The target was the ribosomal silencing factor RsfS.

Target sequence: MEEIKITDLSSASPREVADKIIDILDYKDAKGIKLLHVEEKTILADYFVLCNGNSNTQLRSYAGELEYKMGLCNRPPRTIEGYNEASWIVLDFHSVIVHIFNKETRTFYNLEKLWEAATEEDISAQLRKKD

Starting minibinder sequence: MSEYTKELLRIFRKNRRAFLTFLHFYINENADFLTEEELEELVEIFERYSHPDSPRPSEEDLEKFARIMERVERRKQ

Folding the sequences together gives this model.
């Protein structure tokens, strides 16, 4: 696997954890990847990472890849919820919470409004461009 | 109960973290439409499920939230 470097994240900062998660999701071609800095808006986490998929199978694939790769980095998720139903999967990496949505769910519940006040970080330079 | 609310509760029964996330931001977005008693009830529910070892939300707490959401929607009309 030449594109995702496995590094030890056991002492990584919240942002470093979030960045690795984003790289893994981007490598899997997840869409709608967003990084929200939520430390000032909630006690639940320092960062949310959002993405969406088009099917239950795709959502499970993203969650499974995150669990596997982050485990190799010594930073497995504490919990994974919603995996079986796979309409809204949440992975808890302590200071970073990953929300994987079915695209319909993301639109139907108007979830973009819930995050409206959160600071979205610019990750455009981090996302891979394939020529 | 609206179809929107029914589908949310179906998710929350099996996804405590989704419930906590939605509830937190619901309180913030809708504070102007909540009575003091309703706000206290929602904060108590949030605190009950905010511990790492908390169980999934009970049917009683989900029904309380659903009733509050319905009252808020009527106040917005």
């Amino acid at each position: 696997m030449e594109e995702i470097k496995i590094t030890d994240l056991s002492s990584a900062s919240p942002r470093e954890v979030a960045d690795k998660i984003i790289d893994i999701l981007d490598y899997k071609d997840a869409k709608g990847i967003k990084l929200l800095h939520v430390e000032e808006k909630t006690i639940l986490a320092d960062y949310f990472v959002l993405c969406n998929g088009n099917s239950n199978t795709q959502l499970r694939s993203y969650a499974g890849e995150l669990e596997y790769k982050m485990g190799l980095c010594n930073r497995p998720p504490r919990t994974i919820e919603g995996y079986n139903e796979a309409s809204w999967i949440v992975l808890d990496f302590h200071s970073v919470i990953v929300h994987i949505f079915n695209k319909e769910t993301r639109t139907f519940y108007n979830l973009e409004k819930l995050w409206e006040a959160a600071t979205e970080e610019d990750i455009s330079a981090q996302l891979r461009k394939k020529d | 109960m609206s179809e929107y609310t029914k589908e949310l509760l179906r998710i929350f029964r099996k996804n405590r973290r989704a419930f906590l996330t939605f509830l937190h931001f619901y309180i913030n977005e809708n504070a102007d439409f909540l009575t003091e008693e309703e706000l206290e009830e929602l904060v108590e529910i949030f605190e009950r499920y905010s511990h790492p070892d908390s169980p999934r939300p009970s049917e009683e707490d989900l029904e309380k939230f659903a009733r509050i959401m319905e009252r808020v929607e009527r106040r917005k009309q």

All structures and effects on binding described here were computed, not measured.

## Variant 1: F25M

Binder F25, in helix 2, lay against target T42, F48, L114 and W115. Replacing it with methionine left predicted affinity about the same, and the starting design remained the reference. M25 kept only target L114 and W115, while binder N28 gained a hydrogen bond to the backbone of target K41. The aromatic ring appeared dispensable.

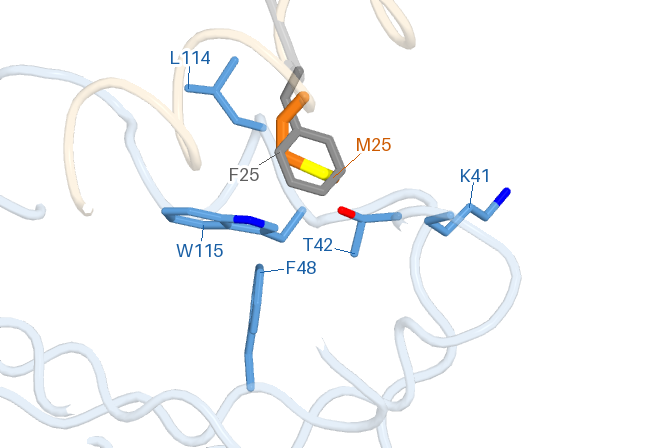
F25M, with the old side chain in gray, the new one in orange, and target K41, T42, F48, L114 and W115 in blue. Each close-up shows one of several predicted models, with close polar atoms joined by dashes; the description keeps to bonds found in a majority of the models.

## Variant 2: H24T

H24, in binder helix 2, touched target T42 and hydrogen-bonded to the backbone of K41. Predicted affinity held steady with threonine, which was not adopted. T24 only grazed target K41, T42 and L44, but a new hydrogen bond from binder N28 to the K41 backbone may have compensated.

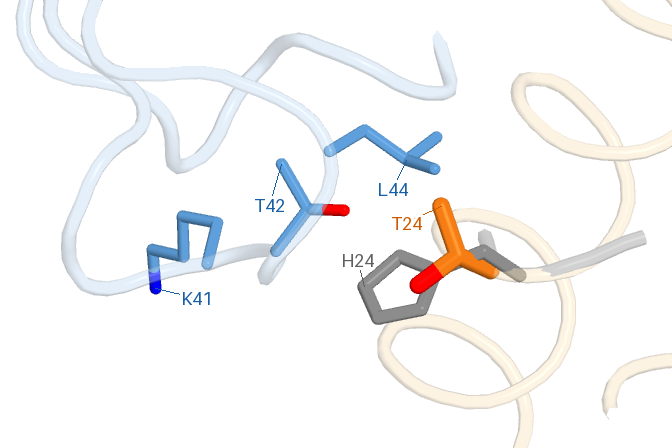
H24T beside target K41, T42 and L44.

## Variant 3: E7I+R16K+A18E+Y26R

Binder E7, in helix 1, had no stable target contact. In helix 2, the R16 backbone hydrogen-bonded to target E81, A18 rested on target W88, and Y26 brushed target L114. Predicted affinity fell sharply, and the variant was discarded. No reliable binding pose emerged. Burying a charged glutamate against W88 was a plausible cause, although the mutations were not tested separately.

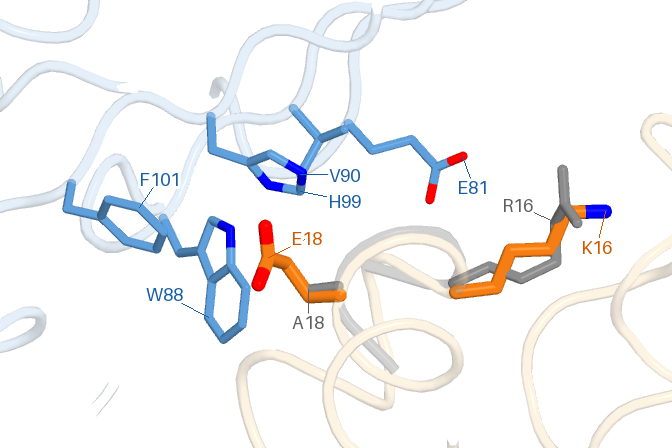
A18E and R16K superimposed on the reference pose, with target E81, W88, V90, H99 and F101.

## Variant 4: R17L

R17, in binder helix 2, contacted target E81, V90 and D92, forming a salt bridge with D92 but also approaching the positive target R78. Leucine raised predicted affinity, and this variant became the reference. L17 retained the packing and a backbone hydrogen bond to E81. Relief of charge repulsion, together with a nonpolar partner for V90, probably outweighed the lost salt bridge.

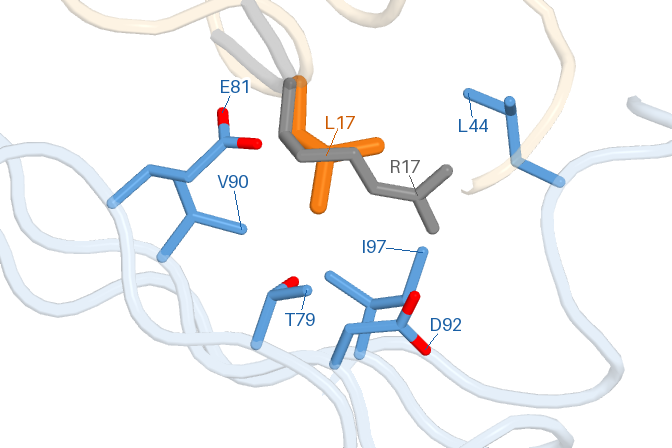
R17L among target L44, T79, E81, V90, D92 and I97.

## Variant 5: N28L

In the reference, N28 of binder helix 2 made only slight contact with target K41. Leucine brought no clear change in predicted affinity and was not retained. L28 engaged K41 just as lightly, suggesting that a hydrophobic side chain found little to bury here.

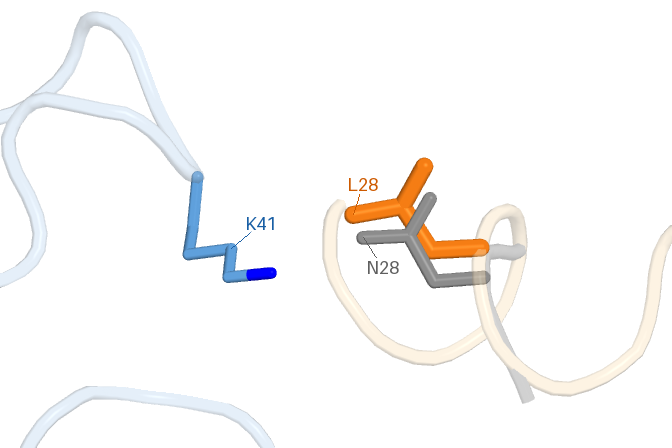
N28L next to target K41.

## Variant 6: A18L

The methyl group of binder A18, in helix 2, sat against target W88. With leucine in its place, predicted affinity fell steeply, so alanine stayed. The binder could no longer be placed on the target with confidence. The helix probably approached W88 too closely to accommodate a larger side chain, which would also fit the result of the variant containing A18E.

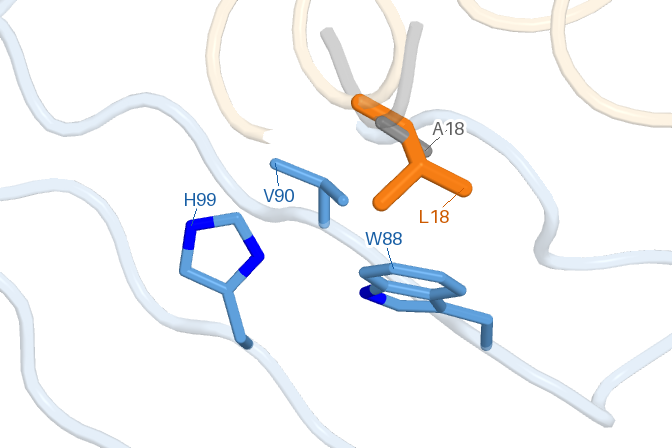
A18L with target W88, V90 and H99.

## Variant 7: K14V

K14, at the end of binder helix 1, skimmed target G82. Predicted affinity rose with valine, and K14V joined R17L in the reference. V14 made only marginal contact with target E81, G82 and E85, while binder L8 and I11 lost their packing against target Y109. These contacts did not explain the gain.

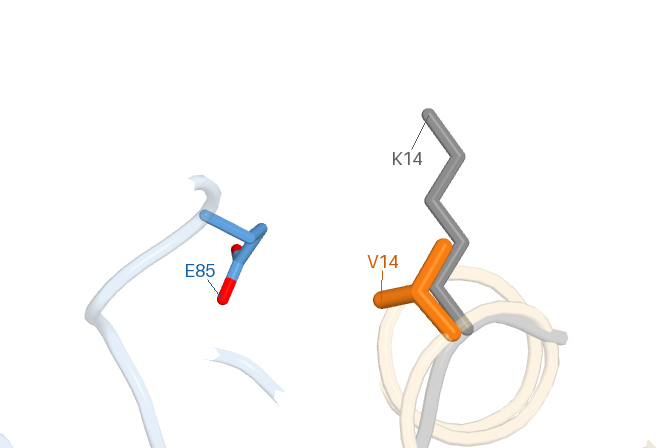
K14V near target E85.

## Variant 8: A18S

This mutation added a hydroxyl to binder A18, the helix 2 residue facing target W88. Predicted affinity fell, and the reference was kept. S18 still met W88, although binder R10 lost its packing against target E85. A polar group was probably costly to bury in this tight site. Together with the leucine result, this suggested a need for a side chain both small and nonpolar.

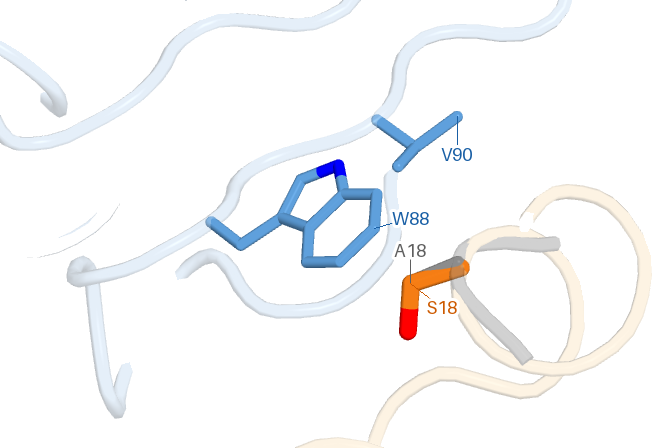
A18S with target W88 and V90.

## Variant 9: N15G

Binder N15, in the loop between helices 1 and 2, lay against target E81 and hydrogen-bonded to the backbones of E81 and W88. Glycine lowered predicted affinity and was rejected. G15 scarcely reached E81, and the hydrogen bonds disappeared, as did the salt bridges from binder R10 to target E85 and binder R16 to target E81. The asparagine likely anchored the loop and positioned its neighbours.

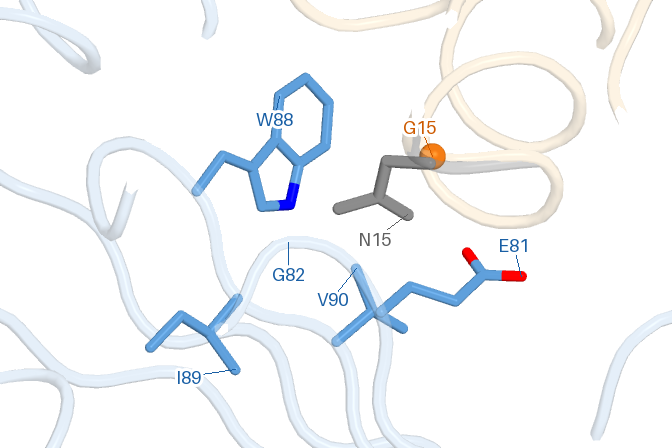
N15G alongside target E81, G82, W88, I89 and V90.

## Variant 10: Y4T

Y4, near the start of binder helix 1, contacted target N110. The threonine variant had about the same predicted affinity and was not carried forward. T4 touched target Y109 instead, binder N15 gained contact with target G82, and binder R10 lost packing against target E85. The tyrosine ring seemed to contribute little in this setting.

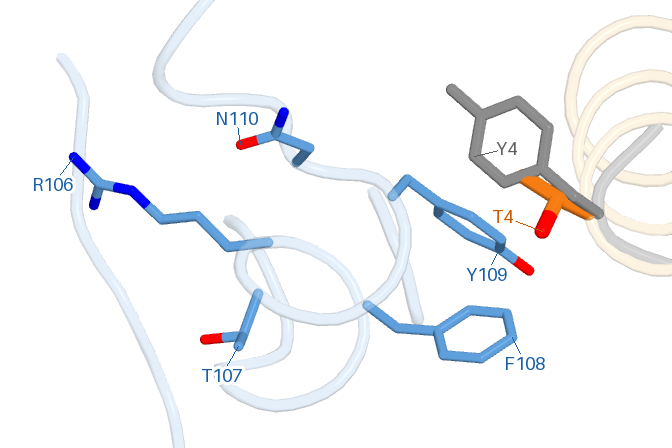
Y4T with target R106, T107, F108, Y109 and N110.

## Variant 11: F25G

This mutation removed the helix 2 side chain of binder F25, which in the reference lay against target F48, L114 and W115. Predicted affinity rose sharply, and the variant became the reference. G25 made only faint contact with L114 and W115, but helix 1 gained packing, with binder Y4 and E7 against target F108 and binder L8 against target Y109. Although glycine usually destabilizes helices, removing the bulk may have let the binder settle more favorably. Methionine, itself large, had brought no such gain.

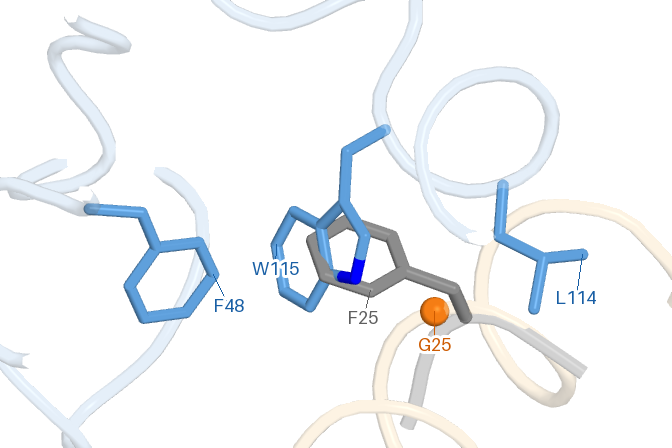
F25G opposite target F48, L114 and W115.

## Variant 12: N15P

Binder loop residue N15 now touched target E81 and hydrogen-bonded to the W88 backbone. Proline caused a large fall in predicted affinity, and asparagine was retained. P15 contacted target E81 and V90 but could not donate the hydrogen bond. Binder Y4 lost its hold on target Y109 and binder R10 its salt bridge to target E85, while binder F22 and R56 picked up those respective partners. As with glycine, losing the loop anchor was a likely cause, perhaps compounded by proline's restricted backbone.

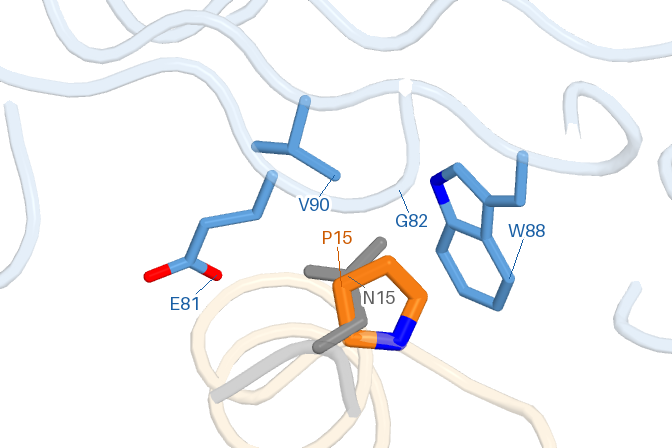
N15P with target E81, G82, W88 and V90.

## Variant 13: L8R

L8, in binder helix 1, rested against target Y109. Arginine left predicted affinity essentially unchanged, and the reference stood. R8 lay against target F108 and formed a backbone hydrogen bond to Y109. Binder E7, F12 and F22 gained contacts with Y109, whereas binder Y4 lost its own and binder T21 lost a hydrogen bond to target H99. The gains and losses may have cancelled.

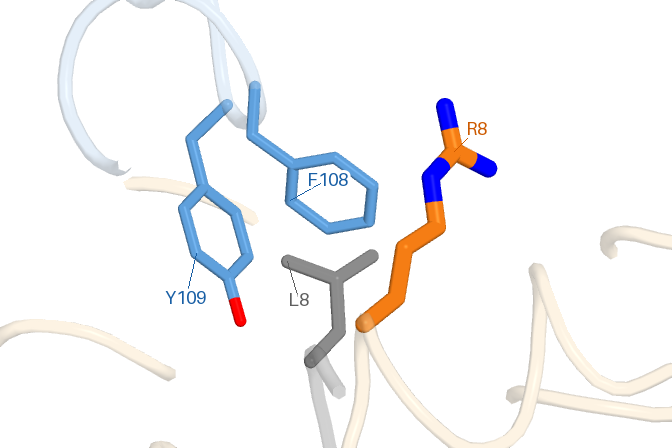
L8R beside target F108 and Y109.

## Variant 14: E7F+L8Y+F22M+H24A

In binder helix 1, E7 touched target F108 and L8 touched target Y109. In helix 2, F22 contacted target L111 and L114, while H24 lay against target T42 and W115 and hydrogen-bonded to T42 and the K41 backbone. Predicted affinity rose, and all four mutations entered the reference.

F7 stayed against target F108, and Y8 engaged both F108 and Y109, with a backbone hydrogen bond to the latter. M22 reached target W88, Y109 and L114, and A24 kept only W115. Binder F12 moved from target W88 to Y109, which binder Y4 released, and binder I11 gained target E85. Fuller nonpolar coverage of the target's aromatic residues may have helped, but no single mutation could be credited.

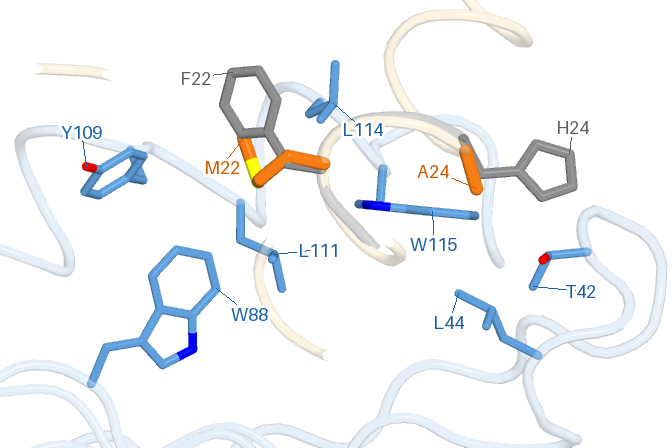
F22M and H24A with target T42, L44, W88, Y109, L111, L114 and W115.

## Variant 15: F7M+I11L+G25K+Y26W

In binder helix 1, F7 contacted target F108, and I11 contacted target E85, W88 and Y109. In helix 2, G25 grazed target L114 and W115, and Y26 grazed L114. Predicted affinity fell far below that of the reference, and the set was dropped. M7 and L11 kept the same partners, K25 met target L111 and W115, and W26 had no stable contact. Binder T21 lost its backbone hydrogen bond to target W115, and binder M22 and A24 lost packing against target L114 and W115, respectively. A long, charged residue at position 25 may have displaced helix 2, though its effect was not isolated.

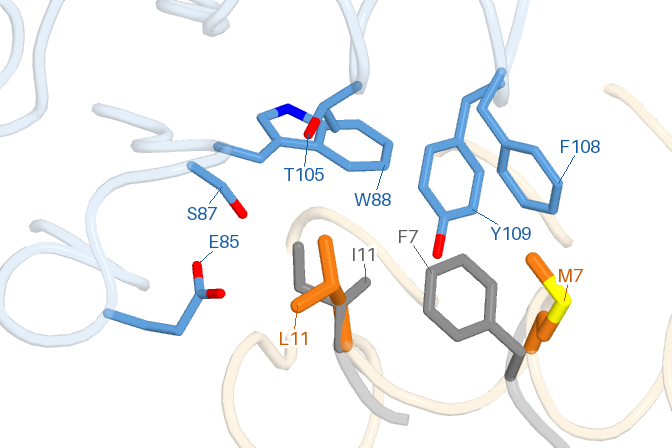
I11L and F7M with target E85, S87, W88, T105, F108 and Y109.

## Variant 16: F7I+N15H+R16A+M22D

Binder F7 touched target F108, and loop residue N15 contacted target E81 and the W88 backbone. In helix 2, R16 held target E81 through a salt bridge and a backbone hydrogen bond, while M22 lay among target W88, Y109 and L114. The combination produced a steep fall in predicted affinity and was not adopted. It yielded no dependable pose. A charge in the nonpolar surroundings of position 22, a disturbed loop anchor and a missing salt bridge could each have contributed.

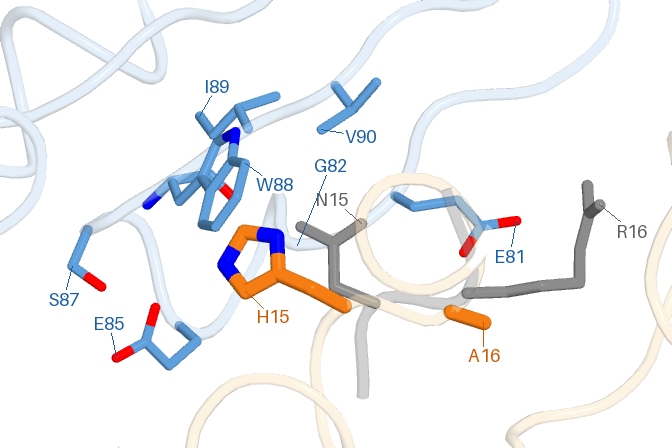
N15H and R16A superimposed on the reference pose, with target E81, G82, E85, S87, W88, I89 and V90.

## Variant 17: A24P

A24, within binder helix 2, sat against target W115. Predicted affinity fell greatly with proline, so alanine was kept. P24 still touched W115, and the only contact lost was between binder I11 and target E85, which hardly explained so large an effect. Proline lacks the amide hydrogen needed for helical hydrogen bonding and probably distorted the helix.

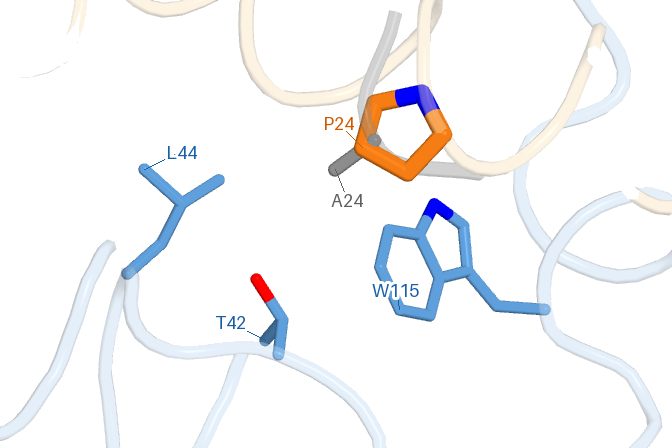
A24P with target T42, L44 and W115.

## Final design and target preferences

The best design was variant 14, which carried E7F+L8Y+K14V+R17L+F22M+H24A+F25G relative to the start. Its predicted affinity was far higher than the starting design's, and its interface was modelled with confidence.

Final sequence: MSEYTKFYLRIFRVNRLAFLTMLAGYINENADFLTEEELEELVEIFERYSHPDSPRPSEEDLEKFARIMERVERRKQ

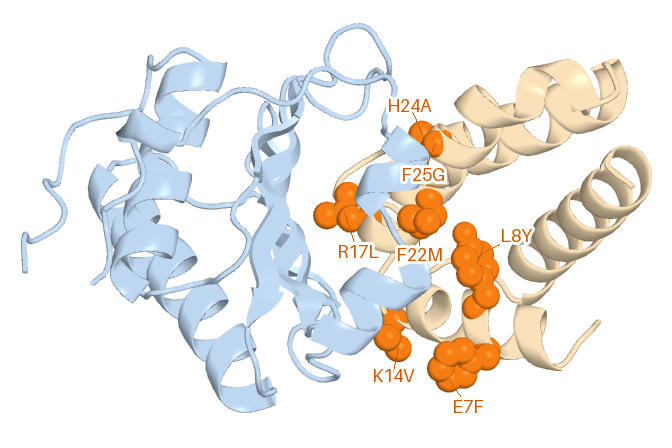
The final complex, with the target in pale blue, the binder in pale orange and the side chains that differ from the start as orange spheres.

The predictions favored a close, largely nonpolar fit along binder helix 2. Alanine suited position 18, against target W88, and leucine was preferred to arginine at position 17, beside target V90 and near the positive R78. Glycine at position 25, facing target L114 and W115, gave the largest predicted gain in a single step. Binder T21, which contacted target F48, H99, L111 and W115, was never varied.

In the binder loop, the predictions favored N15 and its hydrogen bond to the target W88 backbone, flanked by salt bridges from binder R10 and R16 to target E85 and E81. Valine was preferred to lysine at position 14, for unclear reasons. Aromatic binder residues at positions 7 and 8, covering target F108 and Y109, were favored as a group with M22 and A24.

The predictions argued against bulk or polarity at binder position 18, loss of the asparagine at 15, and proline at 24. Less certainly, because the evidence came only from combined mutations, they also argued against charged side chains at positions 22 and 25, where the binder faced the target's nonpolar surface.